# Nanobody substitutions against an Actinomycetaceae NTP pyrophosphohydrolase

Target, NTP pyrophosphohydrolase: MGVQPLPEGIERLADLPDDDPEQHRYMQAAGSELAMTIETRVPDPAYGYIHYVLAREPVVDPSRWVPFSWDNGSKELITVQLHPEEIFTGQQAVPVFRNYILNGQIPPAYLLRRLDI

Starting nanobody, numbered sequentially: QVQLQESGGGLVQAGGSLRLSCAASERISSFNIMGWFRQGPGKEREFAAAIAGIGDSTYYADSVKGRFTISRDNDKNTVYLQMNSLKPDDTAVYYCAASTLFYYQAVGSRKLYNYWGQGTQVTVSS

Structure prediction before any mutation:
């Protein structure tokens, strides 16, 4: 059996995070089905939460950055700088989200880059 | 600038079927998720169905599961909602919605959808 769809099951609006750092963790994708970022917010005893951007494979050249943009409904694009390995297709995102949803797990540390937010 | 346009609404008898379409001014592959919300008389706008670019995964509200099917056709740049076994309680204005964010815990939340259509009326008579 090939790549399976993500499990059904969504939280309703009333159950969404209120951005209380002690109560909520998440995984979010931004962009299109053809190219997206994946970020995760994880609890941390020292900092409350830590935010990471994910890579699909180890970054080869840490000095190489490419711009990546998406439209969030405002009049300006959201633009960030990423390593090329930090851009996923929708298909590449499936196992990452599946593992997160089913097992509560994120990728190993060598595929995570801490964000200062 | 992004425009979503619903079509296919109308009057149908209970037990019947309708197919709604949502056309977008941008390519639908430029979103991360598209879906349908509905607002019945005197009710809040509520989630019905969504389809995400991550693995073409689909999501349904409990009230429509098994009766409605969401799909998309990238070549026709259209998302569809096939509605079968319609009931009077399905009477509502149906809105197409889209976002460039996918946030698994909130696919049914109106707050995460940045773009909305004008709505199409579906009326199910008994």

All structures and binding effects here were computed, and none was measured experimentally.

## CDR1, CDR2 and the target's Glu33

The first mutant combined p.Ser29Thr, p.Gly53Ala and p.Ser109Glu, and ranked far worse than the starting design, which served as the reference. Binder Ser29 in CDR1 had shared a backbone hydrogen bond with target Glu33 and rested against it and Leu34. Binder Gly53 only grazed the target, and Ser109 had no lasting contact. Added bulk near Glu33 may have hurt, but no reliable pose emerged to show this.

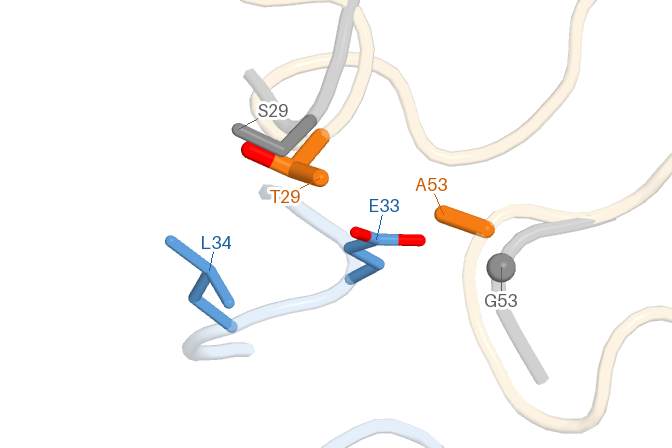
p.Ser29Thr and p.Gly53Ala near target Glu33 and Leu34, overlaid on the earlier pose, with old side chains gray, new ones orange and target residues blue. Only one of the repeated predictions is pictured each time, with dashes for its possible hydrogen bonds; the text follows the consensus of the predictions, so the two can differ.

## CDR3 along the target's strand

With p.Gly53Asn, p.Ser57Tyr, p.Phe102Asn and p.Tyr115Phe, binding was predicted to be far weaker. Binder Phe102 had packed against target Leu6 and Phe97 while pairing its backbone with Ala29. The mutant docked differently, with its Asn102 hydrogen bonding to target Tyr26 and Gln28. Binder Phe115, lacking tyrosine's hydroxyl, lost the bonds to target Asp71 and Gly73. The new polar contacts apparently could not replace the old anchors.

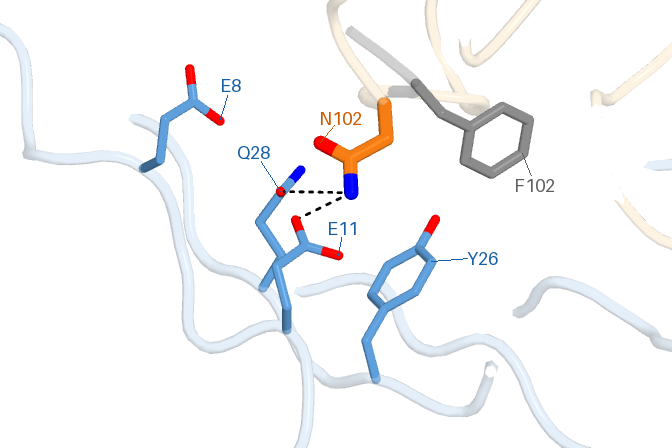
p.Phe102Asn with target Glu8, Glu11, Tyr26 and Gln28, the old binder overlaid on the new pose.

Next came p.Ser30His, p.Gly55Asn, p.Ser57Leu and p.Thr58Tyr, a far poorer predicted binder. Of these binder residues, only Ser57 had made substantial contact, with target Leu6. All four replacements were larger and could have crowded the interface's edge, though the pose was too uncertain to tell.

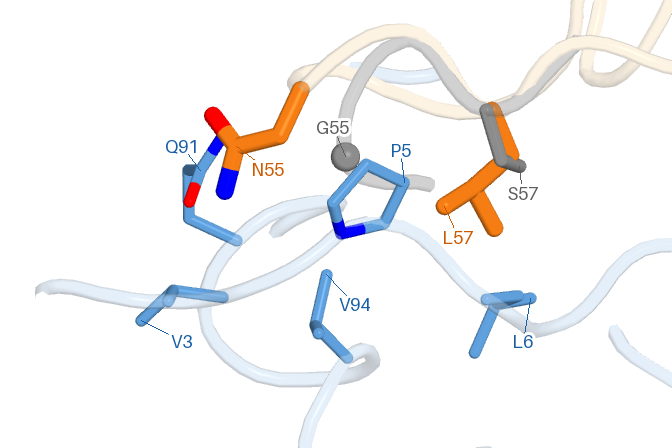
p.Gly55Asn and p.Ser57Leu on the earlier pose, near target Leu6, Gln91 and Val94.

Together, p.Asn32Ile, p.Tyr59Asn and p.Phe102Met were predicted to weaken binding greatly. Binder Asn32 had hydrogen bonded to the backbone of target Gly31, which an isoleucine side chain cannot do, and Tyr59 had covered target Ile10. Methionine kept position 102 hydrophobic but gave up the flat ring. No dependable pose was found.

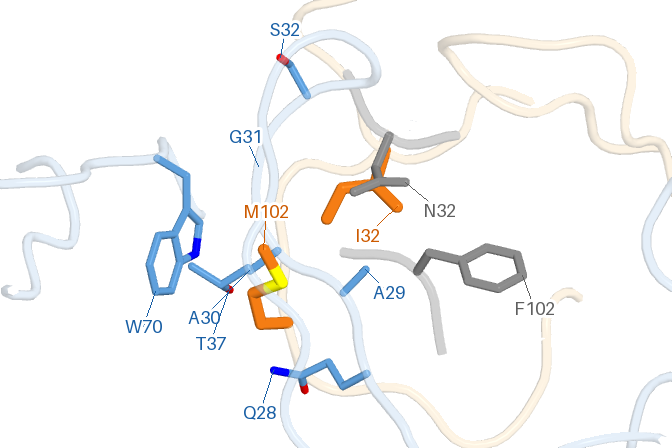
p.Phe102Met and p.Asn32Ile on the earlier pose, beside target Gln28 through Ser32 and Trp70.

The mutant carrying p.Gly53His, p.Thr100Tyr and p.Phe102Met ranked far below the reference. Binder Thr100 had hydrogen bonded to the backbones of target Gly31 and Asp71. Tyrosine may have been too large for that spot, but the docking was uncertain and Phe102's ring was missing too.

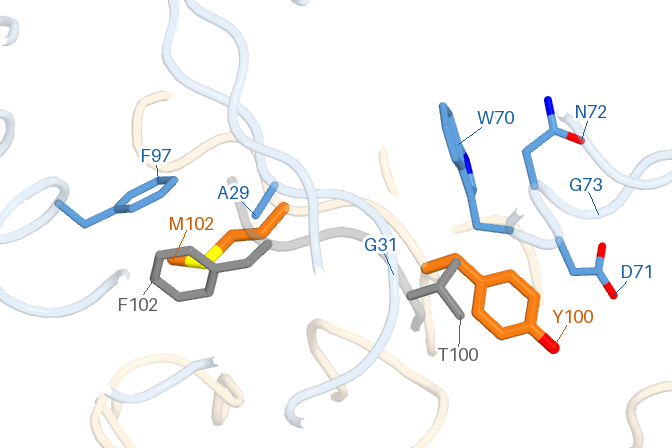
p.Thr100Tyr and p.Phe102Met with target Ala29, Gly31, Trp70, Asp71 and Phe97.

Combining p.Tyr59Arg, p.Phe102Ser, p.Lys111Ile and p.Tyr115Gln gave a much poorer predicted binder. Three aromatic side chains were gone, and the nanobody adopted another pose. Its Ser102 lay against target Tyr26 instead of Phe97, its Arg59 met Ile117 instead of Ile10, and its Gln115 held no steady contact. Binder Ile111 found target Glu76 and Ile78, evidently without compensating.

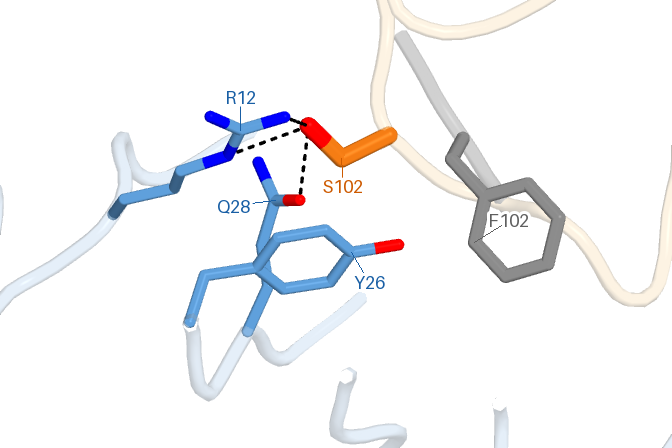
p.Phe102Ser with target Arg12, Tyr26 and Gln28, the old binder overlaid on the new pose.

The set p.Ser57Met, p.Leu101Ile and p.Ser109Lys was predicted to bind more tightly and became the reference. The pose shifted: binder Ile101 kept leucine's contact with target Ala30 but not Gln28, while Met57 and Lys109 had no stable partners. Binder positions 54, 57 and 102 all left target Leu6. Isoleucine's branched side chain favors extended backbones and may have suited pairing with the target's strand, but the contacts did not explain the gain.

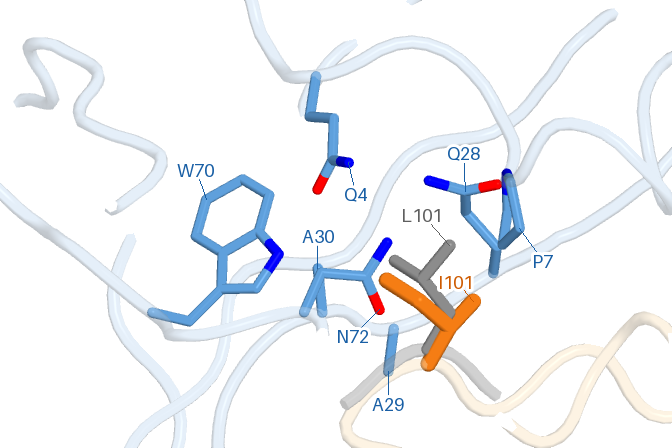
p.Leu101Ile with target Gln28, Ala29, Ala30, Trp70 and Asn72.

On that background, p.Ser29Met, p.Gly55Lys, p.Tyr59Lys and p.Tyr103Trp ranked far worse. Binder Tyr103 had nestled among target Leu13, Tyr26 and Gln28, where tryptophan might not have fitted. The binder's Lys55 also put a charge where glycine had brushed hydrophobic target Val94. Without a credible pose, neither idea could be checked.

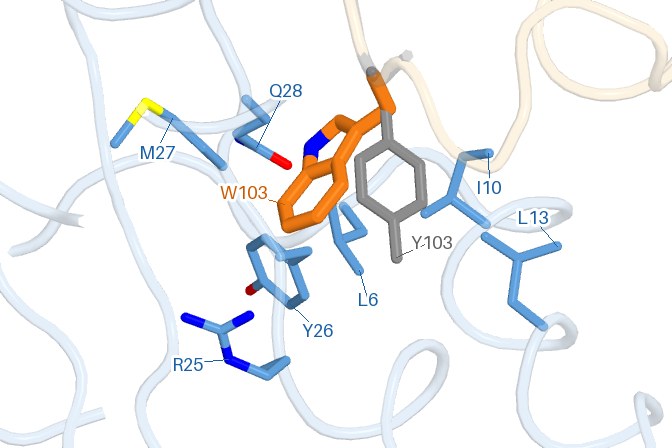
p.Tyr103Trp on the earlier pose, near target Leu13, Tyr26 and Gln28.

A mutant with p.Gly55Asn, p.Ile101Trp, p.Tyr103Leu and p.Leu112Trp was predicted to bind far more weakly. Binder Ile101 had sat directly on target Ala30, so a large ring there could have pushed the paired backbones apart. That remained conjecture, since the model settled on no clear placement.

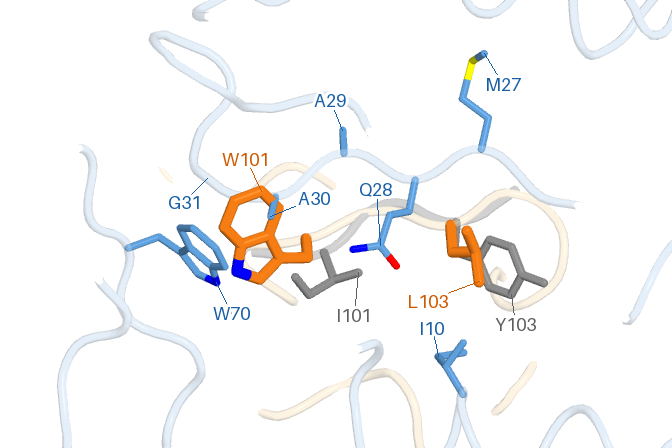
p.Tyr103Leu and p.Ile101Trp on the earlier pose, along target Met27 through Gly31 and Trp70.

## CDR3 and the target's flanking helices and loops

Introducing p.Ser99Glu, p.Tyr103Asp, p.Gln105Glu and p.Lys111Ile made a far poorer predicted binder. In a shifted pose, binder Asp103 hydrogen bonded to target Gln28 but lost the packing against Leu13 and Tyr26. Binder Glu105 lost glutamine's hydrogen bond to target Glu22, and binder Asp56 came close to target Glu33. Extra negative charge probably suited this acidic surface badly.

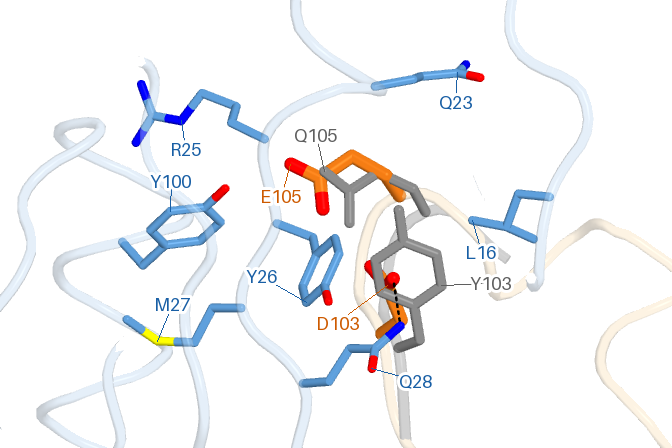
p.Tyr103Asp and p.Gln105Glu with target Tyr26, Gln28 and Tyr100.

The substitutions p.Tyr104Asn, p.Asn114Ile and p.Tyr115Trp were predicted to weaken binding sharply, and gave no trustworthy pose. Binder Tyr104 had lain on target Tyr100 and Ile101, a hydrophobic helical patch that asparagine would cover poorly. Binder Asn114 and Tyr115 had held the target's Asp71 to Gly73 loop, and both lost polar groups.

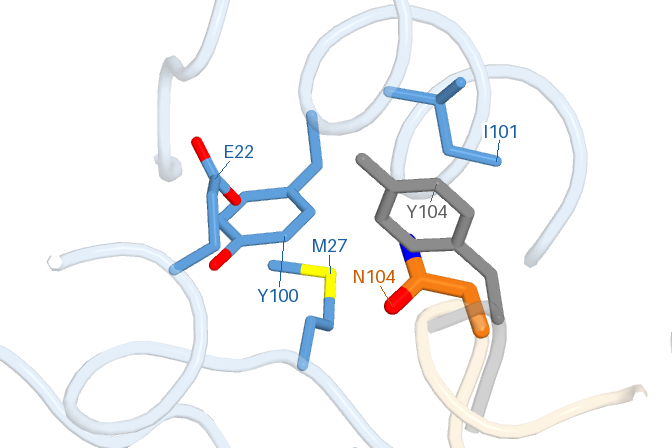
p.Tyr104Asn on the earlier pose, near target Glu22, Met27, Tyr100 and Ile101.

With p.Gly53Gln, p.Thr100Val, p.Tyr103Ser and p.Asn114Lys, the nanobody ranked better, and all four were carried into the reference. Binder Lys114, where asparagine had touched target Asn72, added a salt bridge and a backbone-directed hydrogen bond to Asp71. Binder Val100, shaped like threonine but nonpolar, kept the backbone pairing with target Gly31 and packed on Trp70 and Asn72.

Binder Ser103 retained target Leu13 and Gln28 and hydrogen bonded to the backbone of Met27. Binder Gln53 settled against target Glu33, although CDR1 lost some contacts there. Charge pairing and closer packing plausibly helped, but no substitution was tested alone.

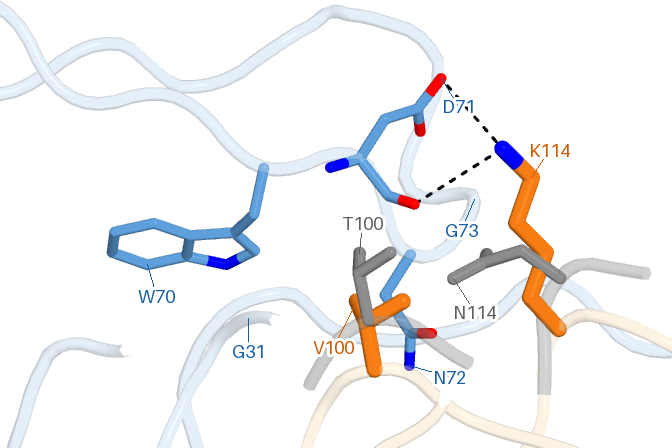
p.Thr100Val and p.Asn114Lys with target Gly31 and Trp70 through Gly73.

Adding p.Gly55Thr, p.Phe102Ile, p.Ser103Pro and p.Tyr104Ala led to far weaker predicted binding. The binder lost the rings that had faced target Phe97, Tyr100 and Ile101, and proline left position 103 with no hydrogen bond donor for target Met27. Either loss could explain the absence of a reliable pose.

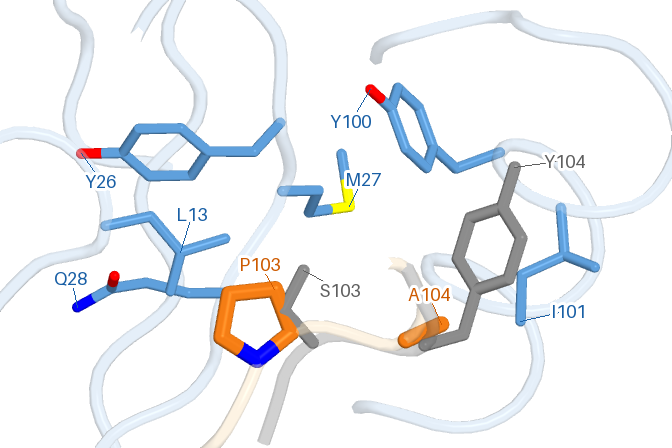
p.Ser103Pro and p.Tyr104Ala on the earlier pose, near target Leu13, Met27, Tyr100 and Ile101.

The mutant with p.Gly55His, p.Ser103Gly and p.Tyr104Arg ranked far worse. Glycine may have loosened CDR3 beside target Met27, while arginine brought a charge to the hydrophobic patch at target Tyr100 and Ile101. The docking remained unresolved.

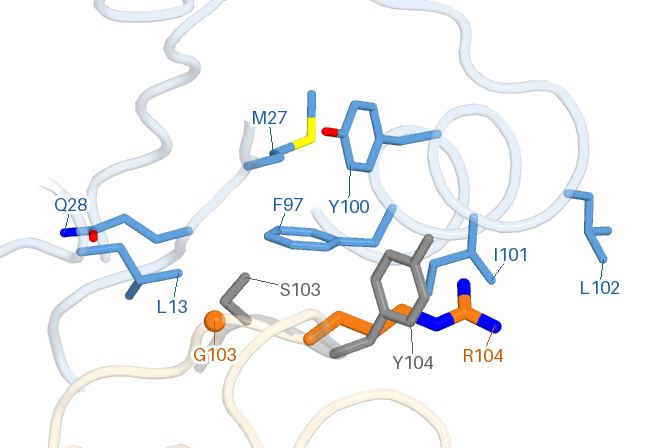
p.Ser103Gly and p.Tyr104Arg on the earlier pose, near target Met27, Phe97, Tyr100 and Ile101.

Binding was predicted to weaken greatly with p.Asn32Asp, p.Tyr104Glu and p.Gln105Gly. The binder gave up the amide that had bonded to target Gly31, the ring on target Tyr100 and Ile101, and the side chain against target Glu22. Added acids were again a plausible liability, though no convincing pose was obtained.

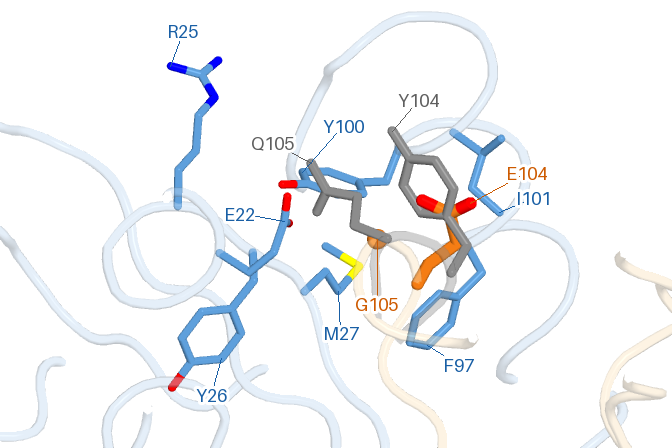
p.Tyr104Glu and p.Gln105Gly on the earlier pose, near target Glu22, Tyr100 and Ile101.

## The whole interface

The best design carried p.Gly53Gln, p.Ser57Met, p.Thr100Val, p.Leu101Ile, p.Tyr103Ser, p.Ser109Lys and p.Asn114Lys. It ranked far better than the start and had a confidently predicted interface.

Final nanobody: QVQLQESGGGLVQAGGSLRLSCAASERISSFNIMGWFRQGPGKEREFAAAIAQIGDMTYYADSVKGRFTISRDNDKNTVYLQMNSLKPDDTAVYYCAASVIFSYQAVGKRKLYKYWGQGTQVTVSS

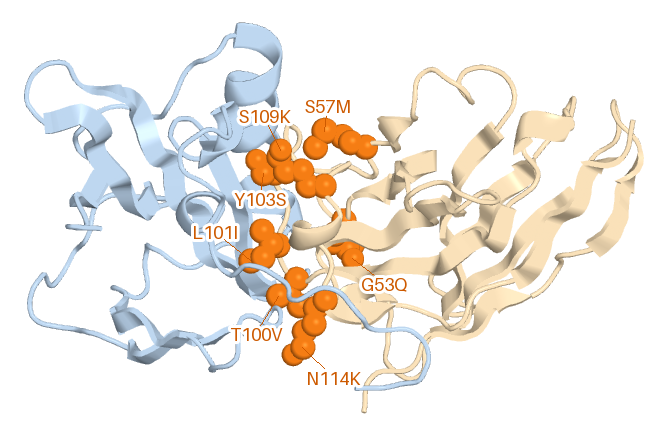
The final complex, with the target pale blue, the binder pale orange and side chains that differ from the start as orange spheres.

The predictions favored a CDR3 whose backbone paired with the target's strand at Ala29 and Gly31, with branched hydrophobic side chains at binder positions 100 and 101 against target Trp70 and a small polar one at 103. Binder Phe102 and Tyr104 supplied rings for target Phe97, Tyr100 and Ile101. Binder Ile54, never varied, covered target Met36, Ala93, Val94 and Phe97.

Around that core, the favored design kept binder Asn32 bonded to target Gly31, and its Lys109 and Lys114 formed salt bridges with target Asp20 and Asp71, respectively. The predictions argued against adding acidic residues, placing large rings at binder positions 100 and 101, or replacing its Gly55, Phe102 or Tyr104. Because substitutions always came in groups, these preferences remained inferences.